Side-chain replacements in a nanobody against a DUF4015 domain-containing protein

The target was a DUF4015 domain-containing protein from a marine sediment metagenome.

Target sequence, possibly a single domain of the protein: MNSPDWYSPDSIDYSSSQIIWLMPHLQDIKTGFWPPRHSEVGYSGSSKGRVINKEAKFTKPCIVAAELEVKIEKQGLDGILLEYIYSNPQNYYENVQHVANALRVPTDEIFQRMRKTLERMTQ

Starting nanobody, numbered sequentially along the chain: QVQLVESGGGLVQAGGSLKVSCAASGRTVSDLLMAWFRQAPGKEREFVSGISFGGSTNYADSVKGRFTISRDNTKNTVSLQMDSLKPEDTAVYYCAADGLHPVPGTSASAYEYWGQGTQVTVSS

Predicted complex (target, then binder):
Amino acid sequence: MNSPDWYSPDSIDYSSSQIIWLMPHLQDIKTGFWPPRHSEVGYSGSSKGRVINKEAKFTKPCIVAAELEVKIEKQGLDGILLEYIYSNPQNYYENVQHVANALRVPTDEIFQRMRKTLERMTQ
Amino acid sequence: QVQLVESGGGLVQAGGSLKVSCAASGRTVSDLLMAWFRQAPGKEREFVSGISFGGSTNYADSVKGRFTISRDNTKNTVSLQMDSLKPEDTAVYYCAADGLHPVPGTSASAYEYWGQGTQVTVSS
Repeated sequence: MNSPDWYSPDSIDYSSSQIIWLMPHLQDIKTGFWPPRHSEVGYSGSSKGRVINKEAKFTKPCIVAAELEVKIEKQGLDGILLEYIYSNPQNYYENVQHVANALRVPTDEIFQRMRKTLERMTQ
Repeated sequence: QVQLVESGGGLVQAGGSLKVSCAASGRTVSDLLMAWFRQAPGKEREFVSGISFGGSTNYADSVKGRFTISRDNTKNTVSLQMDSLKPEDTAVYYCAADGLHPVPGTSASAYEYWGQGTQVTVSS
């Protein structure tokens, strides 16, 4: 069984993998909604009535979102590209190709640009 | 800097099973996209299987249903369980890694770090 990648709000220290994991969820996290622990069959499907959030649990996701947004804004255009590229893992390679075409560079150059951007964001 | 070391290769009869493992150092495997590639003599390196940060897996059609990729964060390893081996699976198997991609890429150019390879030989 492959364990899905999931992070609790308290475990976020903004490693590259955590930033990448957060990006598709950013809009939901901004409203205080943290992704459920797992999308395993059965477990994810039984989340009806799961709203057990206390006000304190709601606050931590918003703090994570705000901190991540500050990190993105500090990157300027590279932050915009990163948000676009990592918005949906299923479209990742298509998004990279689209950016490469728009900037008229090879995809390897986009990969290197994103590596540098993520490295700066983990500082 | 990431270093990858493969192990577990060897000689096995057709229909048999073998497990190859890749130990990573320098970074945790939970921060890396990991993949297996293989290269038979006279052929180009080809994608075998990959595992993402989130544990999503991908397999080449030629190995789907026979090979299983897995990750062990406590040992900092990624393994490839190879069942129902065929002579056509004979190759040097390479571990590859990257810290950028959320899903496994099938092109070798998508991966920054590579191991030295381990030989798998399937006798008929």

All structures here were predicted by computer, and all outcomes were calculated from their interfaces rather than measured.

The first variant made the replacements L100V/P102D in CDR3 of the starting nanobody, the initial template. L100 had packed against target F111, M114 and R115 and hydrogen-bonded to Y86 through its backbone, while binder P102 had rested on target Y86, P89 and Y92. Under L100V/P102D, predicted affinity went down. The variant could not be placed reliably on the target. A charge among nonpolar rings may have been responsible, though the replacements were not separated.

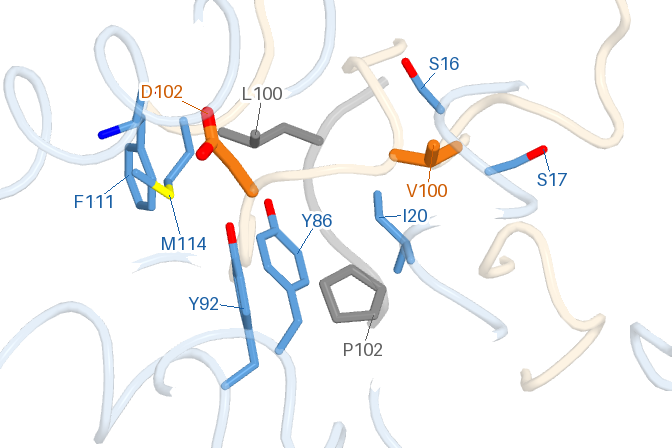
L100V/P102D laid onto the template's pose near target Y86, Y92, F111 and M114, with old side chains gray, new ones orange and target residues blue. Only one of the repeated predictions is pictured each time, with dashes for its possible hydrogen bonds; a bond that most other predictions lack is treated as absent in the text.

G55S/A110L changed CDR2 and CDR3 together. G55 had only grazed target N2, S3 and D5, as binder A110 had target Y93 and R115. The modelled grip tightened, and this variant became the template. S55 stayed in light contact, whereas L110 packed against target Y93 and F111. Binder G54 lost its backbone hydrogen bond with target D5, and binder T57 and P102 lost packing on target N2 and P89, respectively. Leucine covering aromatic surface plausibly outweighed these losses, but serine may also have contributed.

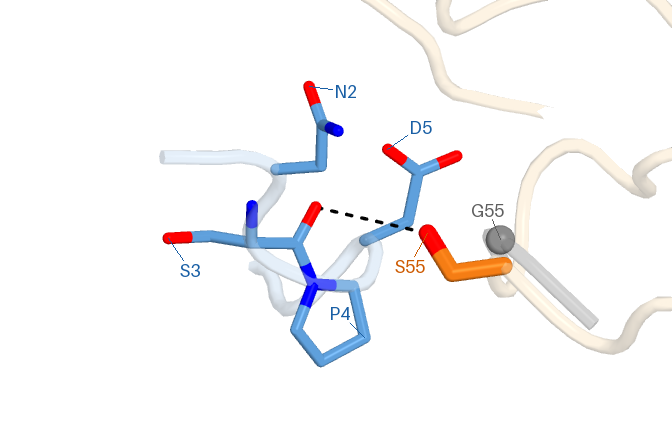
G55S beside target N2, S3, P4 and D5.

S30G removed a CDR1 side chain that had no consistent contact with the target. This form was predicted to perform on a par with the template and was not kept. G30 just brushed target P4, suggesting that little was at stake at this position.

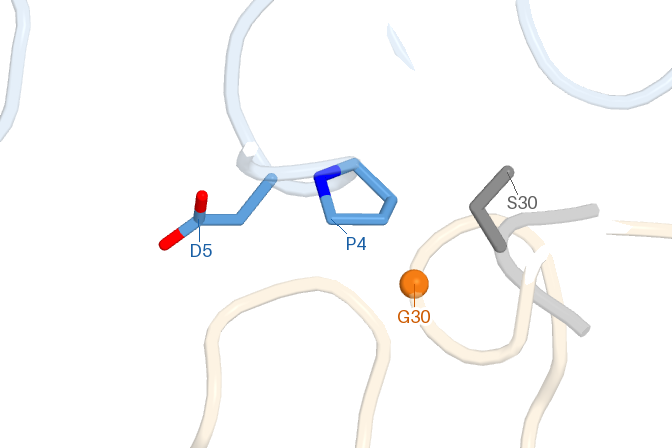
S30G beside target P4 and D5.

G99W/L100V altered neighbours in CDR3. G99 had scarcely reached target I20, while binder L100 had lain against target F111, M114 and R115. Computed affinity went up, and both replacements entered the template. W99 spread across target S16, R115, L118 and E119. Binder V100 gave up target F111 but kept its other packing and the backbone bond to Y86. Binder R27 gained a hydrogen bond to target S16, and binder P102 reached target I20. The broad indole probably covered helical surface that glycine had left bare, although its effect was not isolated.

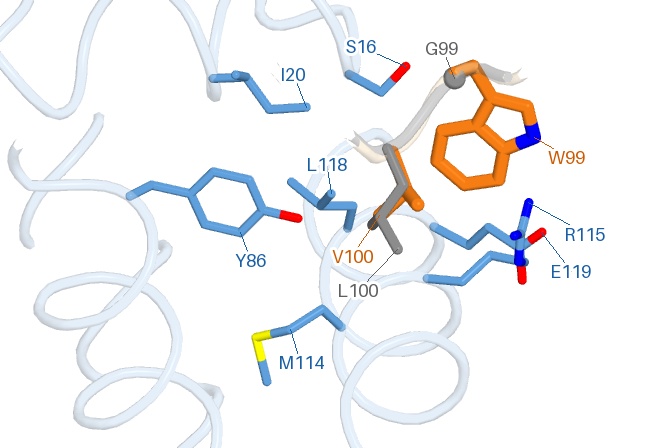
G99W/L100V among target S16, Y86, R115, L118 and E119.

In D31N/W99Q, the CDR1 aspartate had hydrogen-bonded to and packed against target S17, and the tryptophan had covered target S16, R115, L118 and E119. The predicted grip loosened, so the template stood. N31 preserved the aspartate's contacts, but Q99 only skimmed target S16, I20 and R115. Binder R27 lost its bond to target S16, while binder V100 picked up target L118. The missing ring seemed the likelier cause, though the lost charge at position 31 could also have mattered.

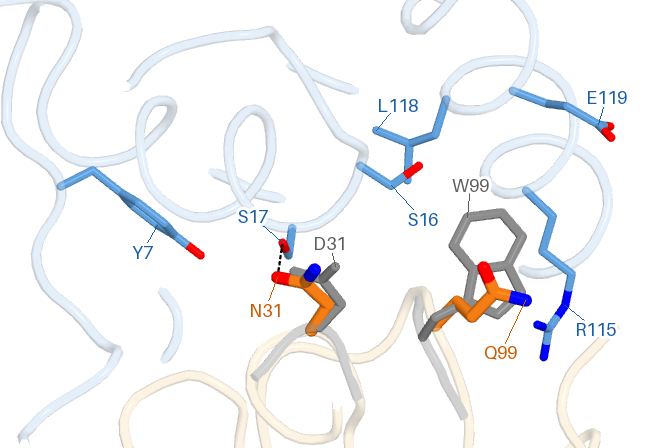
D31N/W99Q near target S16, S17, R115, L118 and E119.

F53L/E112G replaced a CDR2 ring that had sat on target S17 and I20 and a CDR3 glutamate that had formed a salt bridge with target R115. In the prediction, this form performed worse than the template and was dropped. L53 kept the same packing partners, but G112 made no lasting contact, and binder V103 came off target P89. Losing the salt bridge was the most evident explanation, with the smaller side chain at position 53 a possible further cost.

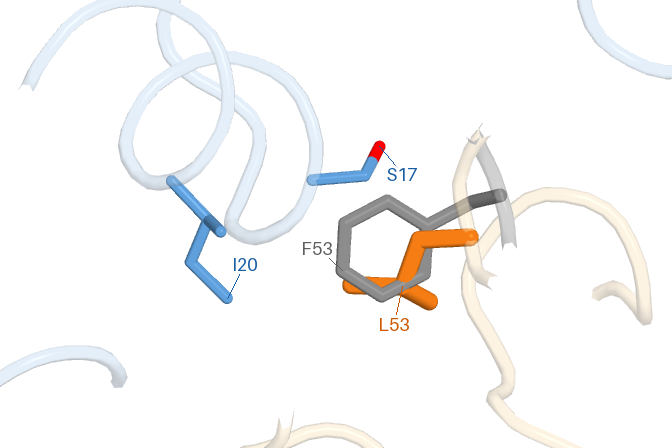
F53L beside target S17 and I20.

F53P changed only the phenylalanine lying on target S17 and I20. Under F53P, expected affinity fell, and the template kept F53. Proline had no stable contact with the target, presumably because it was too short to reach that helix, and it may also have constrained CDR2.

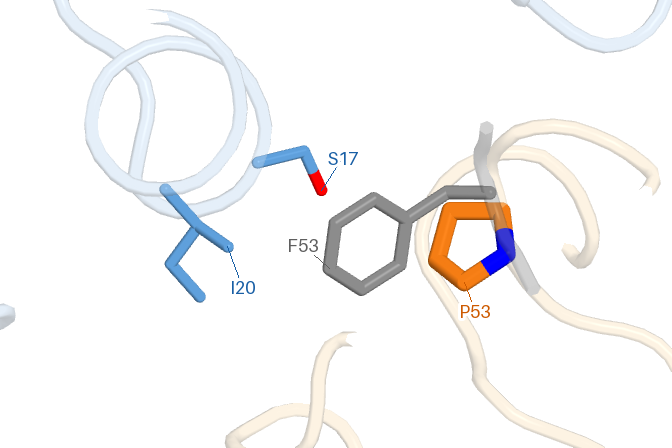
F53P beside target S17 and I20.

H101L replaced a CDR3 histidine that had hydrogen-bonded to target Y92 and packed against Y92 and F111. The computed grip loosened sharply, and histidine was retained. Leucine packed against target Y92, Y93 and F111 but made no hydrogen bond. Binder P102 also left target I20, while binder V100 gained target L118. This aromatic patch apparently needed histidine's polar bond or flat shape, for which nonpolar contact alone was a poor substitute.

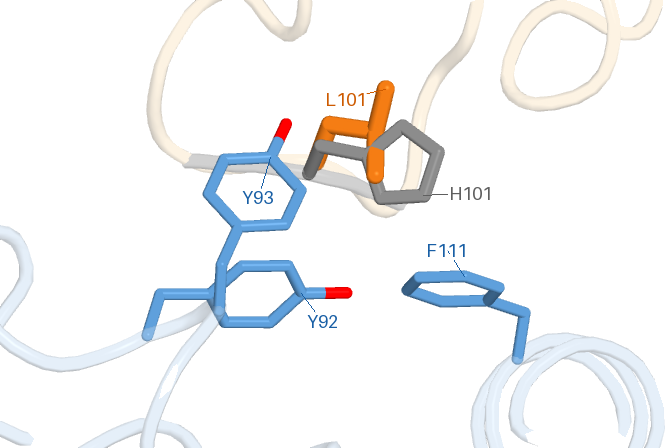
H101L among target Y92, Y93 and F111.

P104V exchanged a CDR3 proline that had made only glancing contact with target Y93. The P104V form was predicted to outperform the template and took its place. Valine touched the same tyrosine just as lightly, so the contacts did not explain the gain.

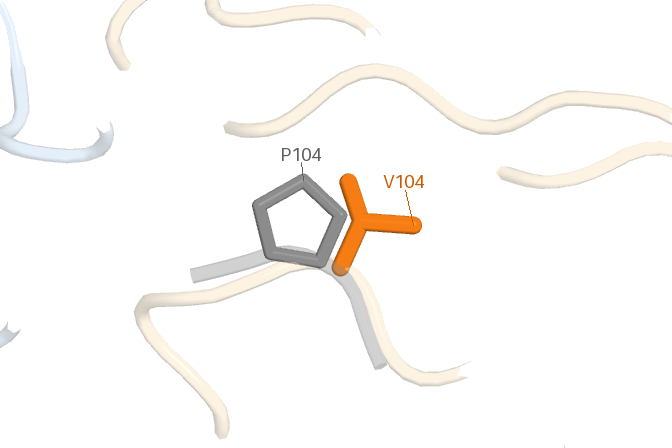
P104V, with no target residue close enough to be drawn.

G54L added a side chain in CDR2, where glycine had lain at the fringe of target P4 and D5. Modelled affinity rose, and the replacement was carried forward. L54 packed against target W21 and P89. Since nothing else was replaced, the gain belonged to leucine, most likely because it buried nonpolar surface beyond glycine's reach.

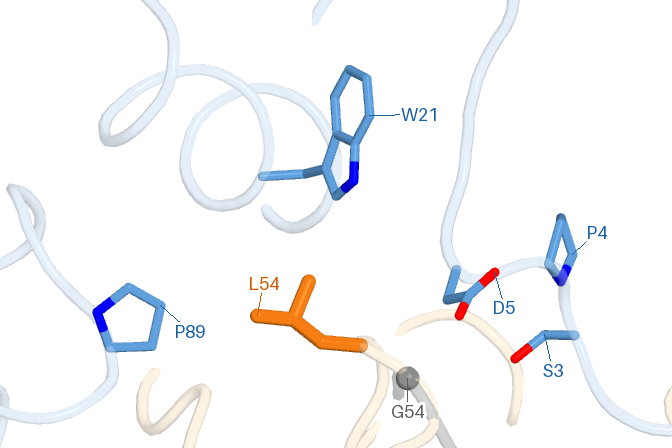
G54L near target P4, D5, W21 and P89.

P102R/V103Y changed the middle of CDR3. P102 had nestled against target I20, Y86 and Y92, and binder V103 had packed against target P89 and Y93, with a backbone hydrogen bond to the latter. The predicted grip became far looser, and neither replacement was kept. Both new residues lay against target P89 and Y92, and binder Y103 hydrogen-bonded to the backbone of target P89, but the pair's contacts with target I20, Y86 and Y93 were gone. Binder D31 traded packing on target S17 for a bond to S15, and binder V100 gained target F111 and M114. The larger side chains probably could not settle where the compact ones had.

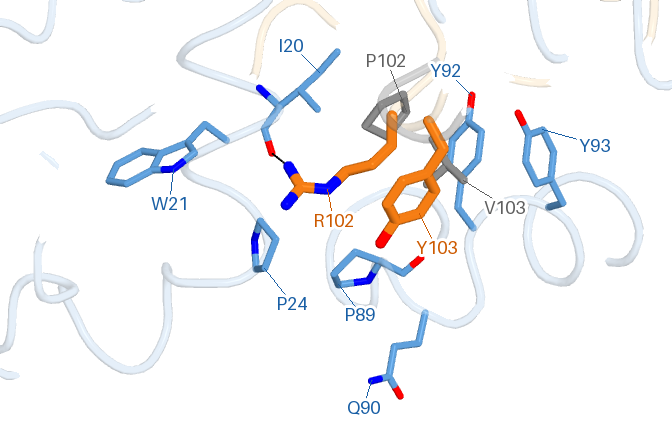
P102R/V103Y among target I20, W21, P89, Y92 and Y93.

P102K/L110Y replaced the proline on target I20, Y86 and Y92 along with the leucine on target Y93 and F111. This form was computed to perform far worse than the template and was set aside. No dependable binding arrangement emerged, leaving no new contacts to interpret. Lysine's charge in a nonpolar site, tyrosine's bulk or both could have been at fault.

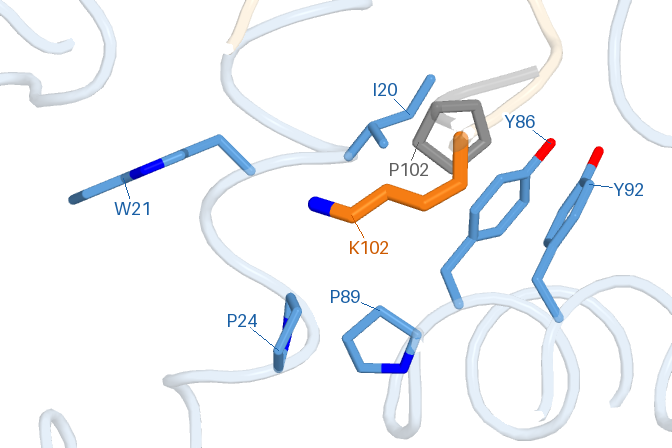
P102K near target I20, Y86, P89 and Y92.

V104I/G105S involved adjacent CDR3 residues, of which the valine had brushed target Y93 and the glycine had hydrogen-bonded to it through the backbone. Under V104I/G105S, predicted affinity declined, and the template was unchanged. Both new residues merely grazed that tyrosine, and the bond disappeared, although binder V103 gained packing on target Y92. A side chain at position 105 may have disfavoured the backbone shape needed for the bond, but isoleucine's share remained unknown.

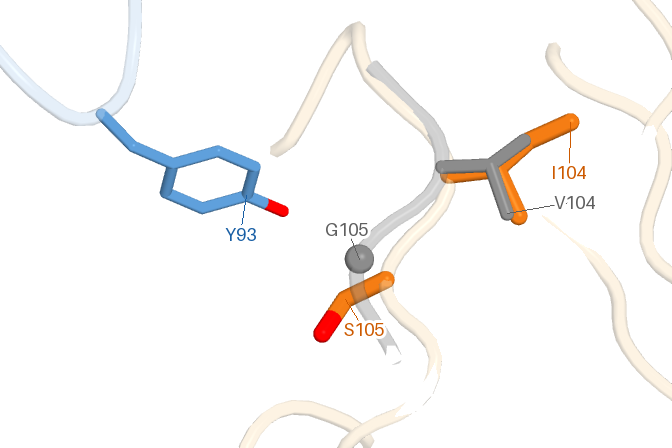
V104I/G105S beside target Y93.

D98Y replaced the CDR3 aspartate that had formed a salt bridge with target R115. The expected grip loosened greatly, so D98 stayed. The modelling found no trustworthy placement for this variant. Tyrosine could not supply a negative charge to pair with the arginine, and its size may also have disturbed the loop.

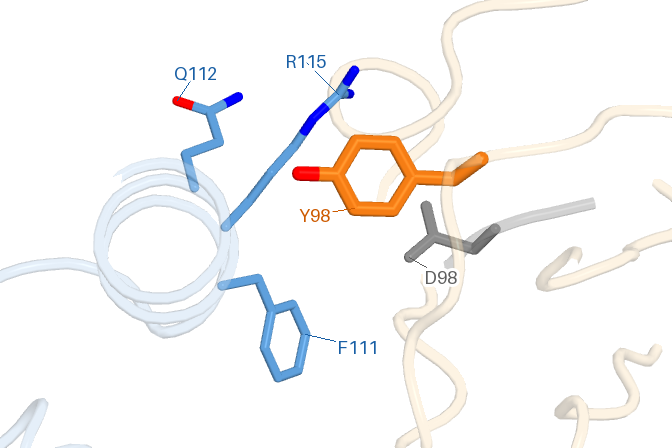
D98Y near target F111, Q112 and R115.

P102K was then made alone, at the proline contacting target I20, Y86 and Y92. Its predicted performance was far below the template's, and it was discarded. The bound position was again uncertain. Lysine was therefore enough to do the damage without L110Y, consistent with a snug, nonpolar site or with a loop that relied on proline's rigidity.

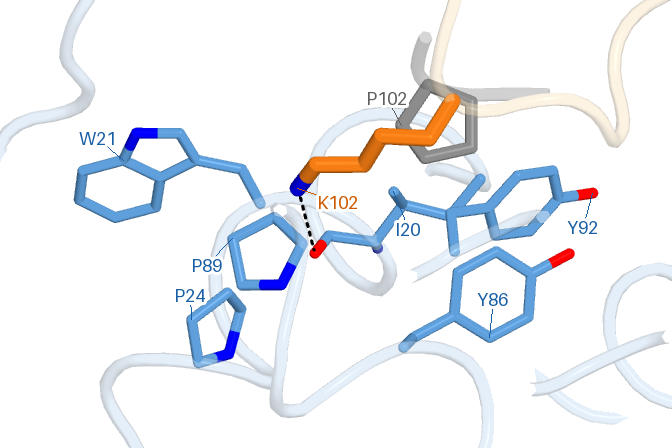
P102K among target I20, W21, Y86 and Y92.

V100T introduced a hydroxyl where the CDR3 valine had packed against target R115 and made backbone hydrogen bonds to target Y86 and Y92. Computed affinity held steady, and the template kept valine. T100 lost the bond to target Y92, retained the other contacts and added packing on target L118. Threonine's similar branched shape probably made this an even trade.

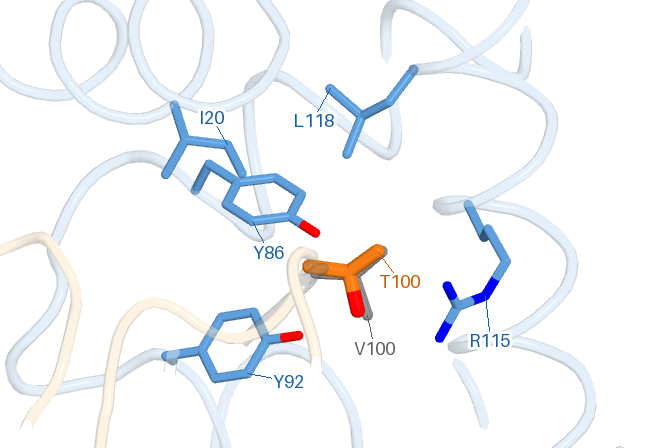
V100T near target Y86, Y92, R115 and L118.

D31G removed the CDR1 side chain that had hydrogen-bonded to and rested against target S17. The modelled grip loosened, and D31 was retained. Glycine hardly reached the serine, suggesting that this small polar contact had been useful.

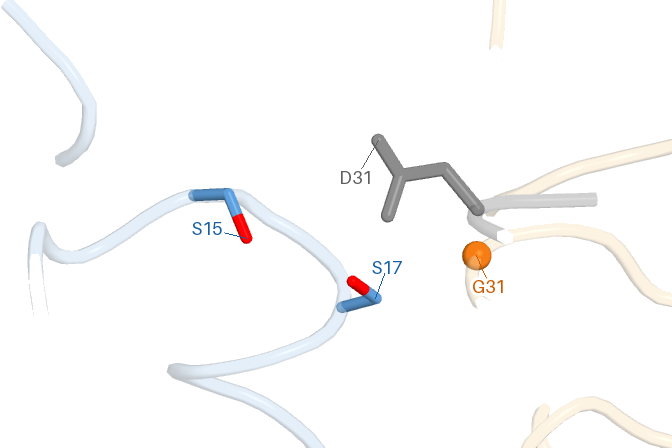
D31G beside target S15 and S17.

The best design overall carried G54L/G55S/G99W/L100V/P104V/A110L. It was predicted to bind far better than the starting nanobody, with a confidently modelled interface.

Final sequence: QVQLVESGGGLVQAGGSLKVSCAASGRTVSDLLMAWFRQAPGKEREFVSGISFLSSTNYADSVKGRFTISRDNTKNTVSLQMDSLKPEDTAVYYCAADWVHPVVGTSASLYEYWGQGTQVTVSS

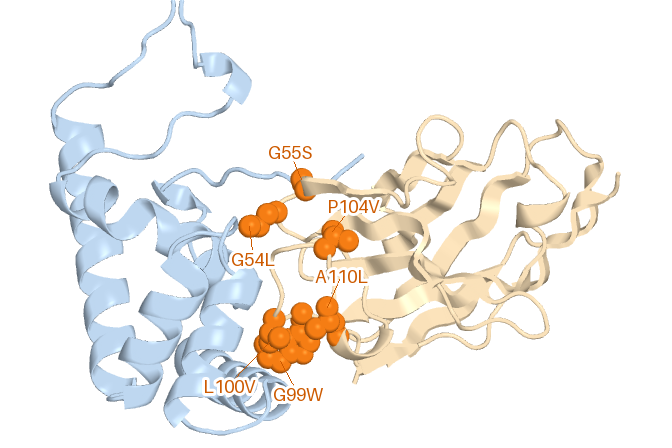
The whole final complex, with the target pale blue, the binder pale orange and side chains that differ from the start as orange spheres.

The predictions favoured a binder whose CDR3 carried most of the interface. Acidic D98 and E112 paired with target R115, and a large aromatic at binder position 99 covered target S16, R115, L118 and E119. Around target Y86, Y92 and Y93, the preferred loop had a hydrogen-bonding histidine at 101, proline at 102, and V103 and G105 offering backbone hydrogen bonds. Binder position 100 accepted valine or threonine, and valine was preferred to proline at 104 for no visible reason. Leucine at 110, introduced together with S55, covered target Y93 and F111.

Outside CDR3, the models favoured nonpolar side chains at 53 and 54, facing target I20 and W21 respectively, and a hydrogen-bonding partner for target S17 at binder position 31. Binder S55, R71 and N73 added contacts with the target's N-terminal loop. The predictions argued most strongly against charged residues at 102, leucine at 101 and tyrosine at 98. They also disfavoured cutting back the side chains at 31 and 53, and variants that gave up W99, E112 or G105, although each of those three was replaced only alongside another residue.